Client: The target is a DUF86 domain-containing protein.

Target sequence: MYFVDREELTLKLAYINQLSQVLEESEGYALERIAHMLIESVVDVGNMIIDGFIMRDPGSYKDVLDILEMEQVIPAQDAQMMRNTLYLRQWFVRDYININHNEVKRVFMENIASYKQFKANVDAFIENELGPVSAFGKGGKVEEV

Starting minibinder: QLSKEDVLSYFHYLLSEYEESKSKKIKNFYRNLLRNPDFIKILKSKLKEKLYQRIMEKINEAQ

The predicted pose of the binder on its target:
């Protein structure tokens, strides 16, 4: 058993990166889905890192981001930018009948750099703690002869 | 040669087997592996101090 499911981690980081690239061009229900999944996927990866590195247990989505900041998985600026988007989750999950899409776009575009940097920050943290990922490993598969 | 990832992953394996075991005999076996002095020396030598201390807290909680 590995300290983290490397395949799941790789897939979710790629997913976050892909969603962050297309958010600006998205509208309507696609925008809702992309914004919602950016929040959920970052928190999911955050929980994977927290468990794998035996960090304290989070009590909320905000607490996941607070832990990632305190443990220097992400910079303080990025943690704050992500926290600025968290209140929108309530809209996507509970108050979804008349979501203000202009406000969703505005808030995410103001903070999107944090989501675009997340994969690189997580990859750098793991490398700093555990050393380089093998070229023969998984996730970041490289052809080798 | 053991990588840092291998050492951390082996700790998670041993702890998972300890926590999931329903037999006292098997549970004690994994607790003893977790507390093996040679393993603890490897953890300390390979992993950063903060991570090592958190691992030791988990090992000490495995009563």

Consultant: Every structure and binding outcome here is a computed prediction; none is measured.

Client: Does L8A/K58E in the binder sacrifice binding strength?

Consultant: Yes, predicted strength falls sharply. In the starting binder, L8 on helix 1 rests against target F3 and L130, and K58 on helix 4 against target I54. The variant has no reliable bound pose. Alanine probably leaves a hydrophobic gap, but the charge reversal could also contribute. The start remains the incumbent, the design each step builds on.

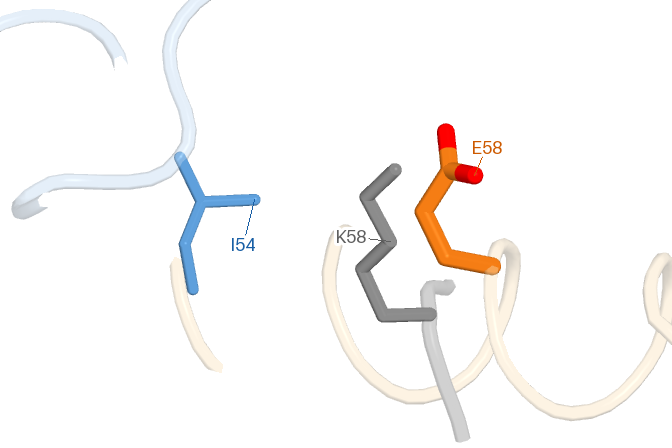
K58E overlaid on the earlier pose near target I54, with the old side chain gray, the new one orange and the target blue. In every panel, a dashed line is a polar contact in that particular model; the discussion ignores those that don't recur across predictions.

Client: Would you expect S9N/I55M/N60K to help this binder engage the target?

Consultant: Yes, it should help, and it becomes the incumbent. On helix 1, N9 keeps serine's contact with target Y2 and its hydrogen bond to the target F3 backbone. On helix 4, binder M55 only grazes target I54, where isoleucine sat snugly, while binder L51 gains contact with that residue. Position 60 has no lasting contact either way. Repacking may explain the gain, but no single substitution can take credit.

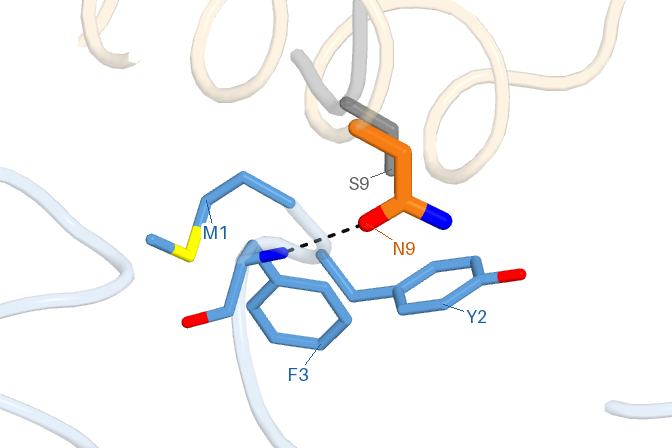
S9N beside target M1, Y2 and F3.

Client: State how K50E/R54M alters the interaction with the target.

Consultant: The predicted interaction is greatly diminished, so the incumbent stays. Both original helix 4 residues form salt bridges with target E71. Binder R54 also hydrogen-bonds to the backbone of target F53 and I54 and lies against target I54 and M55. The variant cannot be placed reliably, plausibly because glutamate repels E71 and methionine cannot replace arginine's polar bonds.

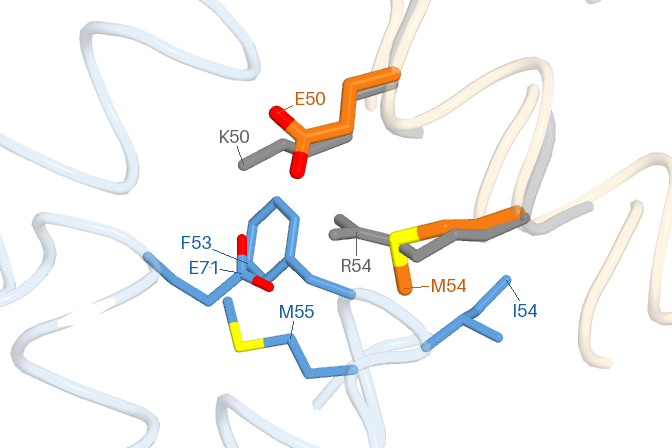
K50E/R54M overlaid on the earlier pose near target F53, I54, M55 and E71.

Client: Does Y10L/N32D/Q53E improve binding?

Consultant: Yes, predicted binding improves, and all three carry forward. These positions, on binder helices 1, 2 and 4, make no persistent target contact before or after, so contacts do not explain the gain.

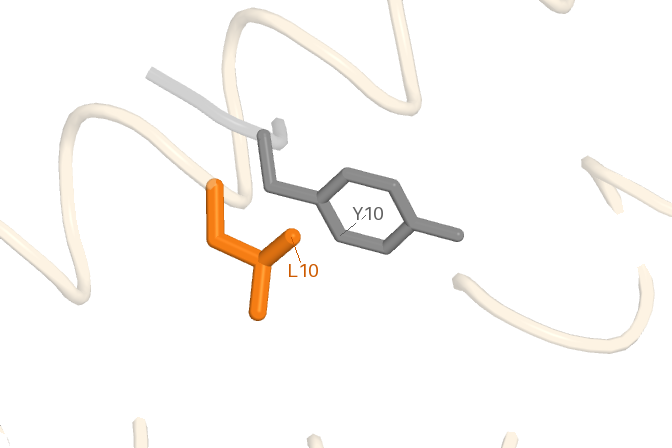
Y10L, with no target residue near enough to draw.

Client: Tell me plainly whether L8A/N9F helps or harms binding.

Consultant: It harms predicted binding badly and is dropped. Binder L8 now spans target F3, F53 and L130, whereas alanine reaches only F3. Binder F9 lies against target M1 and Y2 but loses the backbone hydrogen bond. Binder F11 also leaves target I54, and new contacts from binder E5, H12 and K48 apparently fail to compensate. Both steps containing L8A fare poorly, suggesting that leucine's bulk matters, though neither isolates it.

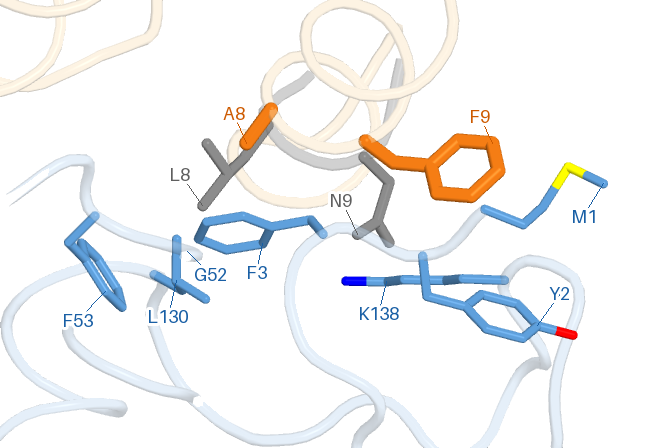
L8A/N9F among target residues including M1, Y2, F3, F53 and L130.

Client: Does F11M/K48R/M55T sacrifice binding strength?

Consultant: Yes, much of the modelled strength is lost, and the incumbent holds. Binder M11 still meets target I54, and T55 brushes it as methionine does. In the binder's loop, R48 adds contacts with target N128 but loses lysine's salt bridge to target E129. Binder L51 also parts from target I54. The lost charge pair or looser packing could be responsible.

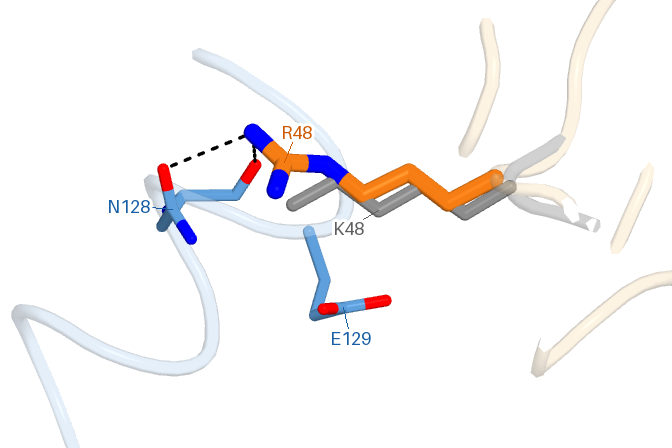
K48R beside target N128 and E129.

Client: Would you expect E5D/L51H to help engagement?

Consultant: No, it is expected to hinder engagement severely, so neither is kept. On helix 1, binder E5 touches target F3 and L130 and pairs with target R6. On helix 4, L51 sits against target F53 and I54. No dependable pose emerges for the variant. Aspartate keeps the charge but may lack the reach, and histidine may be too polar for that hydrophobic patch.

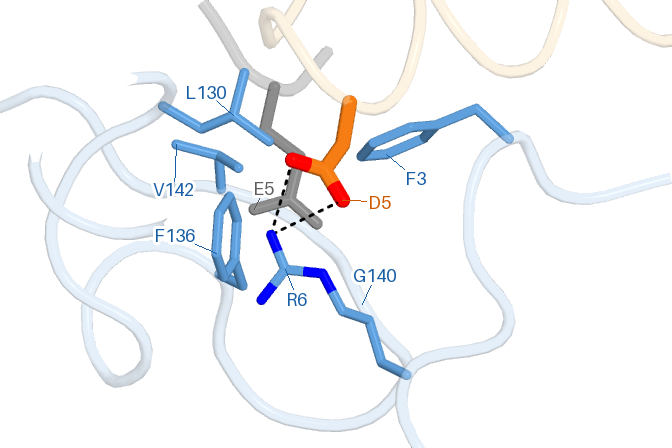
E5D among target residues including F3, R6 and L130.

Client: How does Q1N/F29Y alter the interaction?

Consultant: The computed interaction is enhanced, making this the incumbent. Neither position 1, at the binder's tip, nor position 29, on helix 2, holds a target contact in either version. An effect on the binder's own fold is possible, but the contacts offer no explanation.

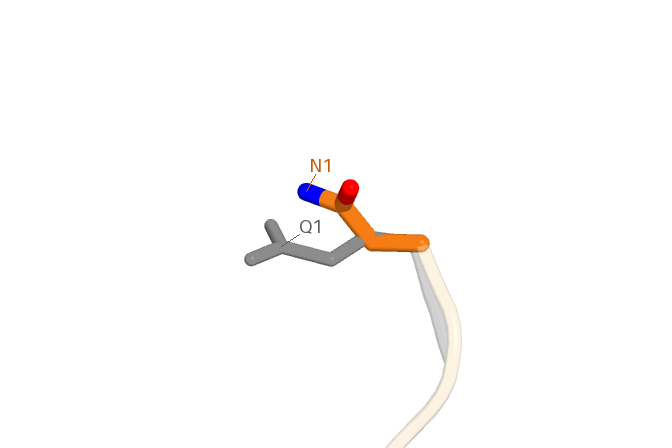
Q1N, with no target residue close enough to show.

Client: Does E5A/K48E/L51Q improve binding?

Consultant: No, predicted binding is far worse, and the incumbent stands. Binder A5 retains target L130 but loses F3 and the R6 salt bridge. Binder E48 puts a negative charge beside target E129, lysine's former partner. Binder Q51 trades hydrophobic packing for a hydrogen bond to the target F53 backbone, while binder R54 loses its own bond there. A new salt bridge from binder K4 to target E129 seems insufficient to offset all this.

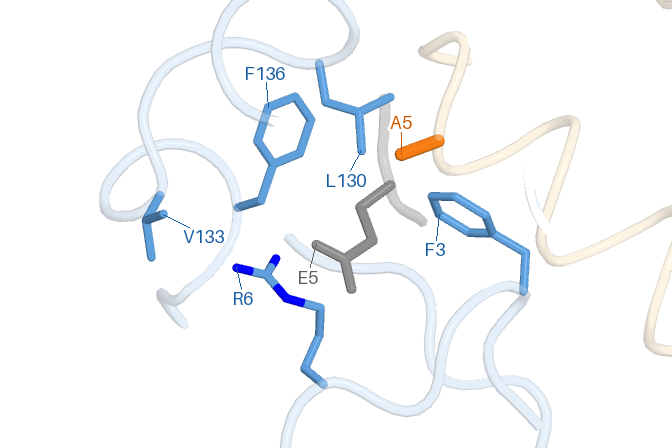
E5A among target residues including F3, R6 and L130.

Client: Plainly, does L14Y/L47S help or harm?

Consultant: It does great harm in the prediction and is set aside. Binder L14, on helix 1, has no stable target contact, and loop residue L47 only skims target L130, yet the variant has no trustworthy pose. Direct contacts explain little; these leucines may support the binder's fold.

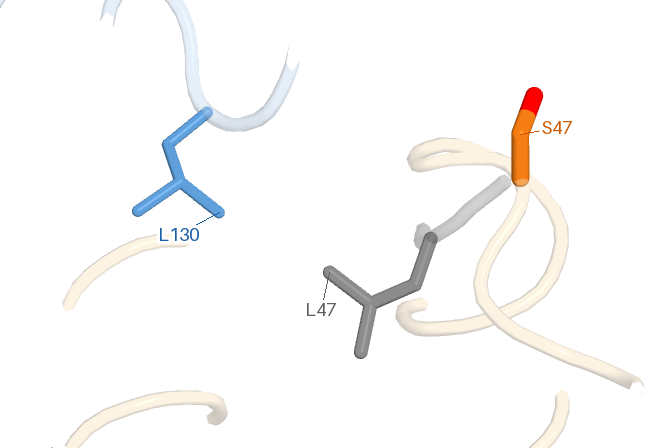
L47S overlaid on the earlier pose near target L130.

Client: Does K4E/N9R/H12D cost binding strength?

Consultant: Yes, the predicted cost is large, so nothing carries forward. All three lie on helix 1. Binder K4 leans on target L130, N9 engages target Y2 and F3, and H12 meets target F3 and G52, hydrogen-bonding to the latter's backbone. The variant's placement is uncertain. Aspartate cannot donate a side-chain hydrogen bond as histidine can, and arginine may crowd position 9, but the effects cannot be separated.

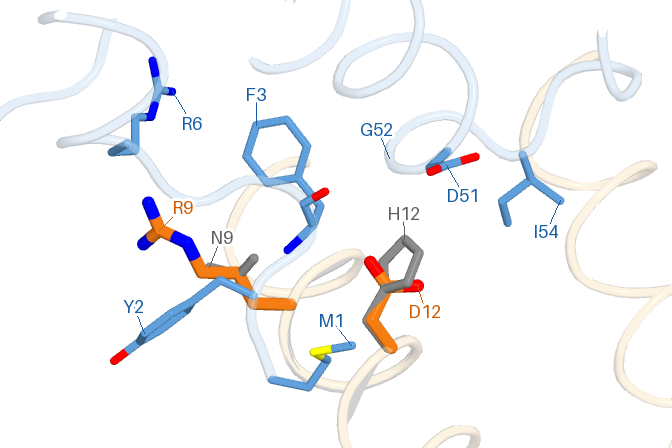
N9R/H12D overlaid on the earlier pose near target residues including Y2, F3, D51 and G52.

Client: Would you expect K24Q/K41A to help engagement?

Consultant: No, modelled engagement seems about the same, and the incumbent is retained. These positions, on binder helices 2 and 3, have no sustained target contact before or after, which fits the neutral result.

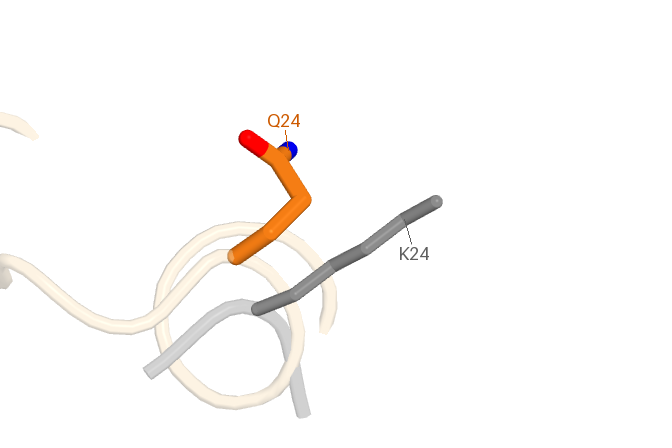
K24Q, with no target residue within drawing range.

Client: State how K4I/E5Q alters the interaction.

Consultant: It is predicted to be much diminished, and the pair is discarded. Binder I4 still touches target L130. Binder Q5 replaces the salt bridge to target R6 with a hydrogen bond and leaves target F3 and L130. Although binder H12 gains target Y2, L8 loses target F53 and L130, and K48 loses its salt bridge. Together with the aspartate and alanine variants, this suggests that position 5 benefits from both length and charge, though it never changes alone.

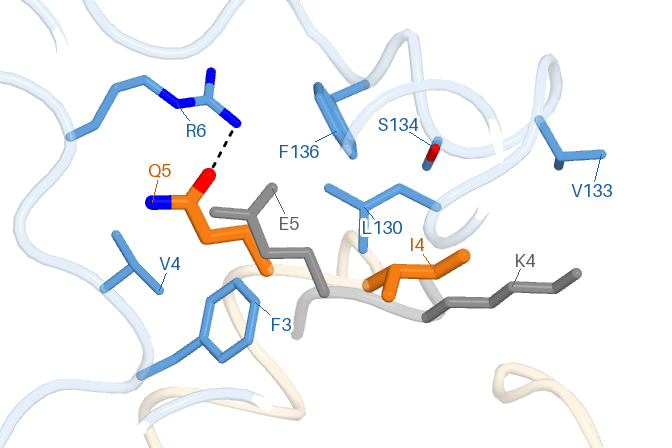
K4I/E5Q among target residues including F3, R6 and L130.

Client: Does N9V/S16F/R54V improve binding?

Consultant: No, computed binding is much worse, leaving the incumbent in place. Binder S16, on helix 1, touches target M1, while N9 and R54 bond to the target backbone. The variant finds no convincing pose. Valine side chains can supply neither those hydrogen bonds nor the salt bridge to target E71, and phenylalanine may be too large at position 16.

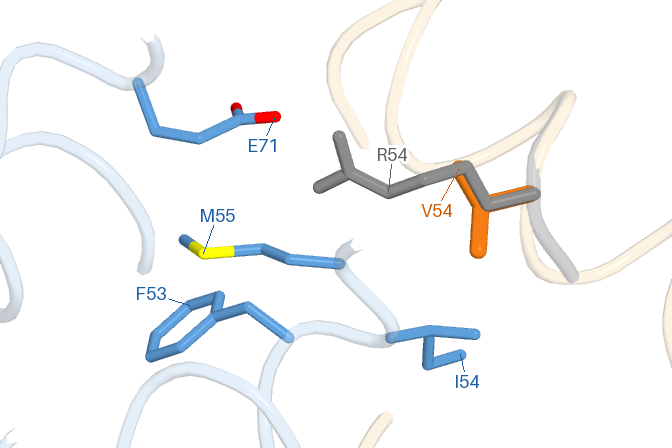
R54V overlaid on the earlier pose near target F53, I54, M55 and E71.

Client: Tell me whether S23D/D38S/K48P helps or harms.

Consultant: It harms predicted binding, though less drastically, and is not adopted. Binder positions 23, in a loop, and 38, on helix 3, have no regular target contact either way. Binder P48 still touches target E129 but loses the salt bridge and the hydrogen bond to the target N128 backbone, while binder L8 loses target F53. Removing lysine's charged tip is a plausible cause.

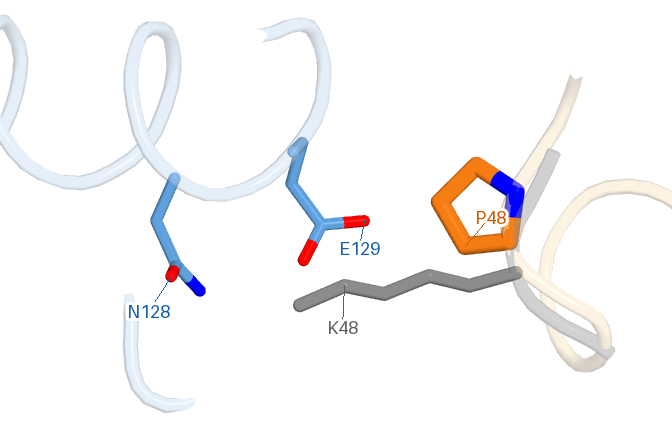
K48P beside target N128 and E129.

Client: Does N9S/K50L/K58I sacrifice binding strength?

Consultant: Yes, predicted strength drops steeply, and the incumbent stays. No bound arrangement is credible enough to inspect. In the starting binder, serine makes the same contacts as N9, so suspicion falls more on helix 4. There, L50 cannot form lysine's salt bridge with target E71, and branched I58 may fit target I54 less well than flexible lysine.

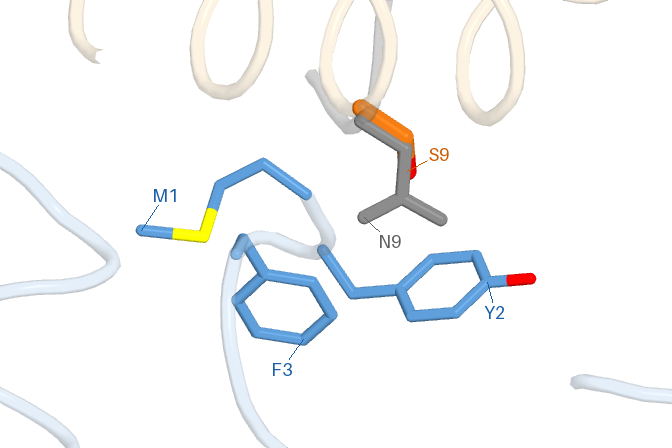
N9S overlaid on the earlier pose near target M1, Y2 and F3.

Client: Which design comes out best overall?

Consultant: The one carrying Q1N/S9N/Y10L/F29Y/N32D/Q53E/I55M/N60K. It is predicted to bind far better than the start, with a confidently modelled interface in which binder M55 now rests against target I54. Most of its substitutions have no steady hold on the target, so contacts leave much of the gain unexplained.

Its sequence: NLSKEDVLNLFHYLLSEYEESKSKKIKNYYRDLLRNPDFIKILKSKLKEKLYERMMEKIKEAQ

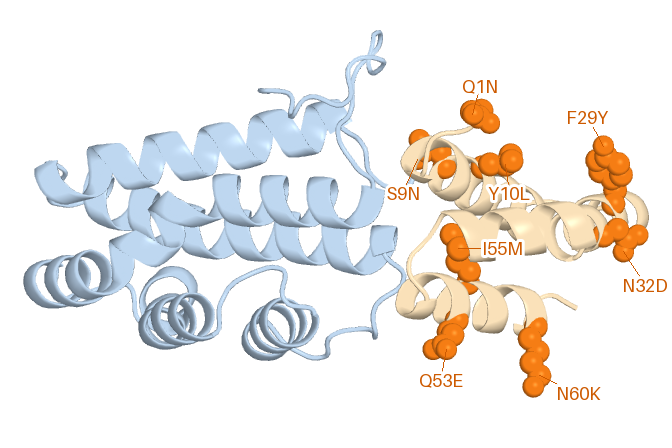
The final complex, with the target pale blue, the binder pale orange and side chains that differ from the start as orange spheres.

Client: What does this target want from a binder?

Consultant: The predictions favor a hydrophobic center built from binder helices 1 and 4: L8 against target F3, F53 and L130, L51 against target F53 and I54, and F11 and M55 against target I54. Binder K4 and K58 add packing with their long side chains.

Around that center, they favor complementary charges: glutamate at binder position 5 for target R6, lysine at 48 for target E129, and lysine at 50 with arginine at 54 for target E71. They also favor hydrogen bonds to the target backbone, from asparagine or serine at binder position 9 and from H12, K48 and R54.

They argue against shrinking binder L8, making L51 polar, shortening E5, or removing or reversing the paired charges, and they suggest caution with binder L14 and L47 despite their slight involvement with the target. Because the substitutions come in groups, each preference is an inference, but every predicted improvement keeps the charged anchors and L8, F11 and L51 in place.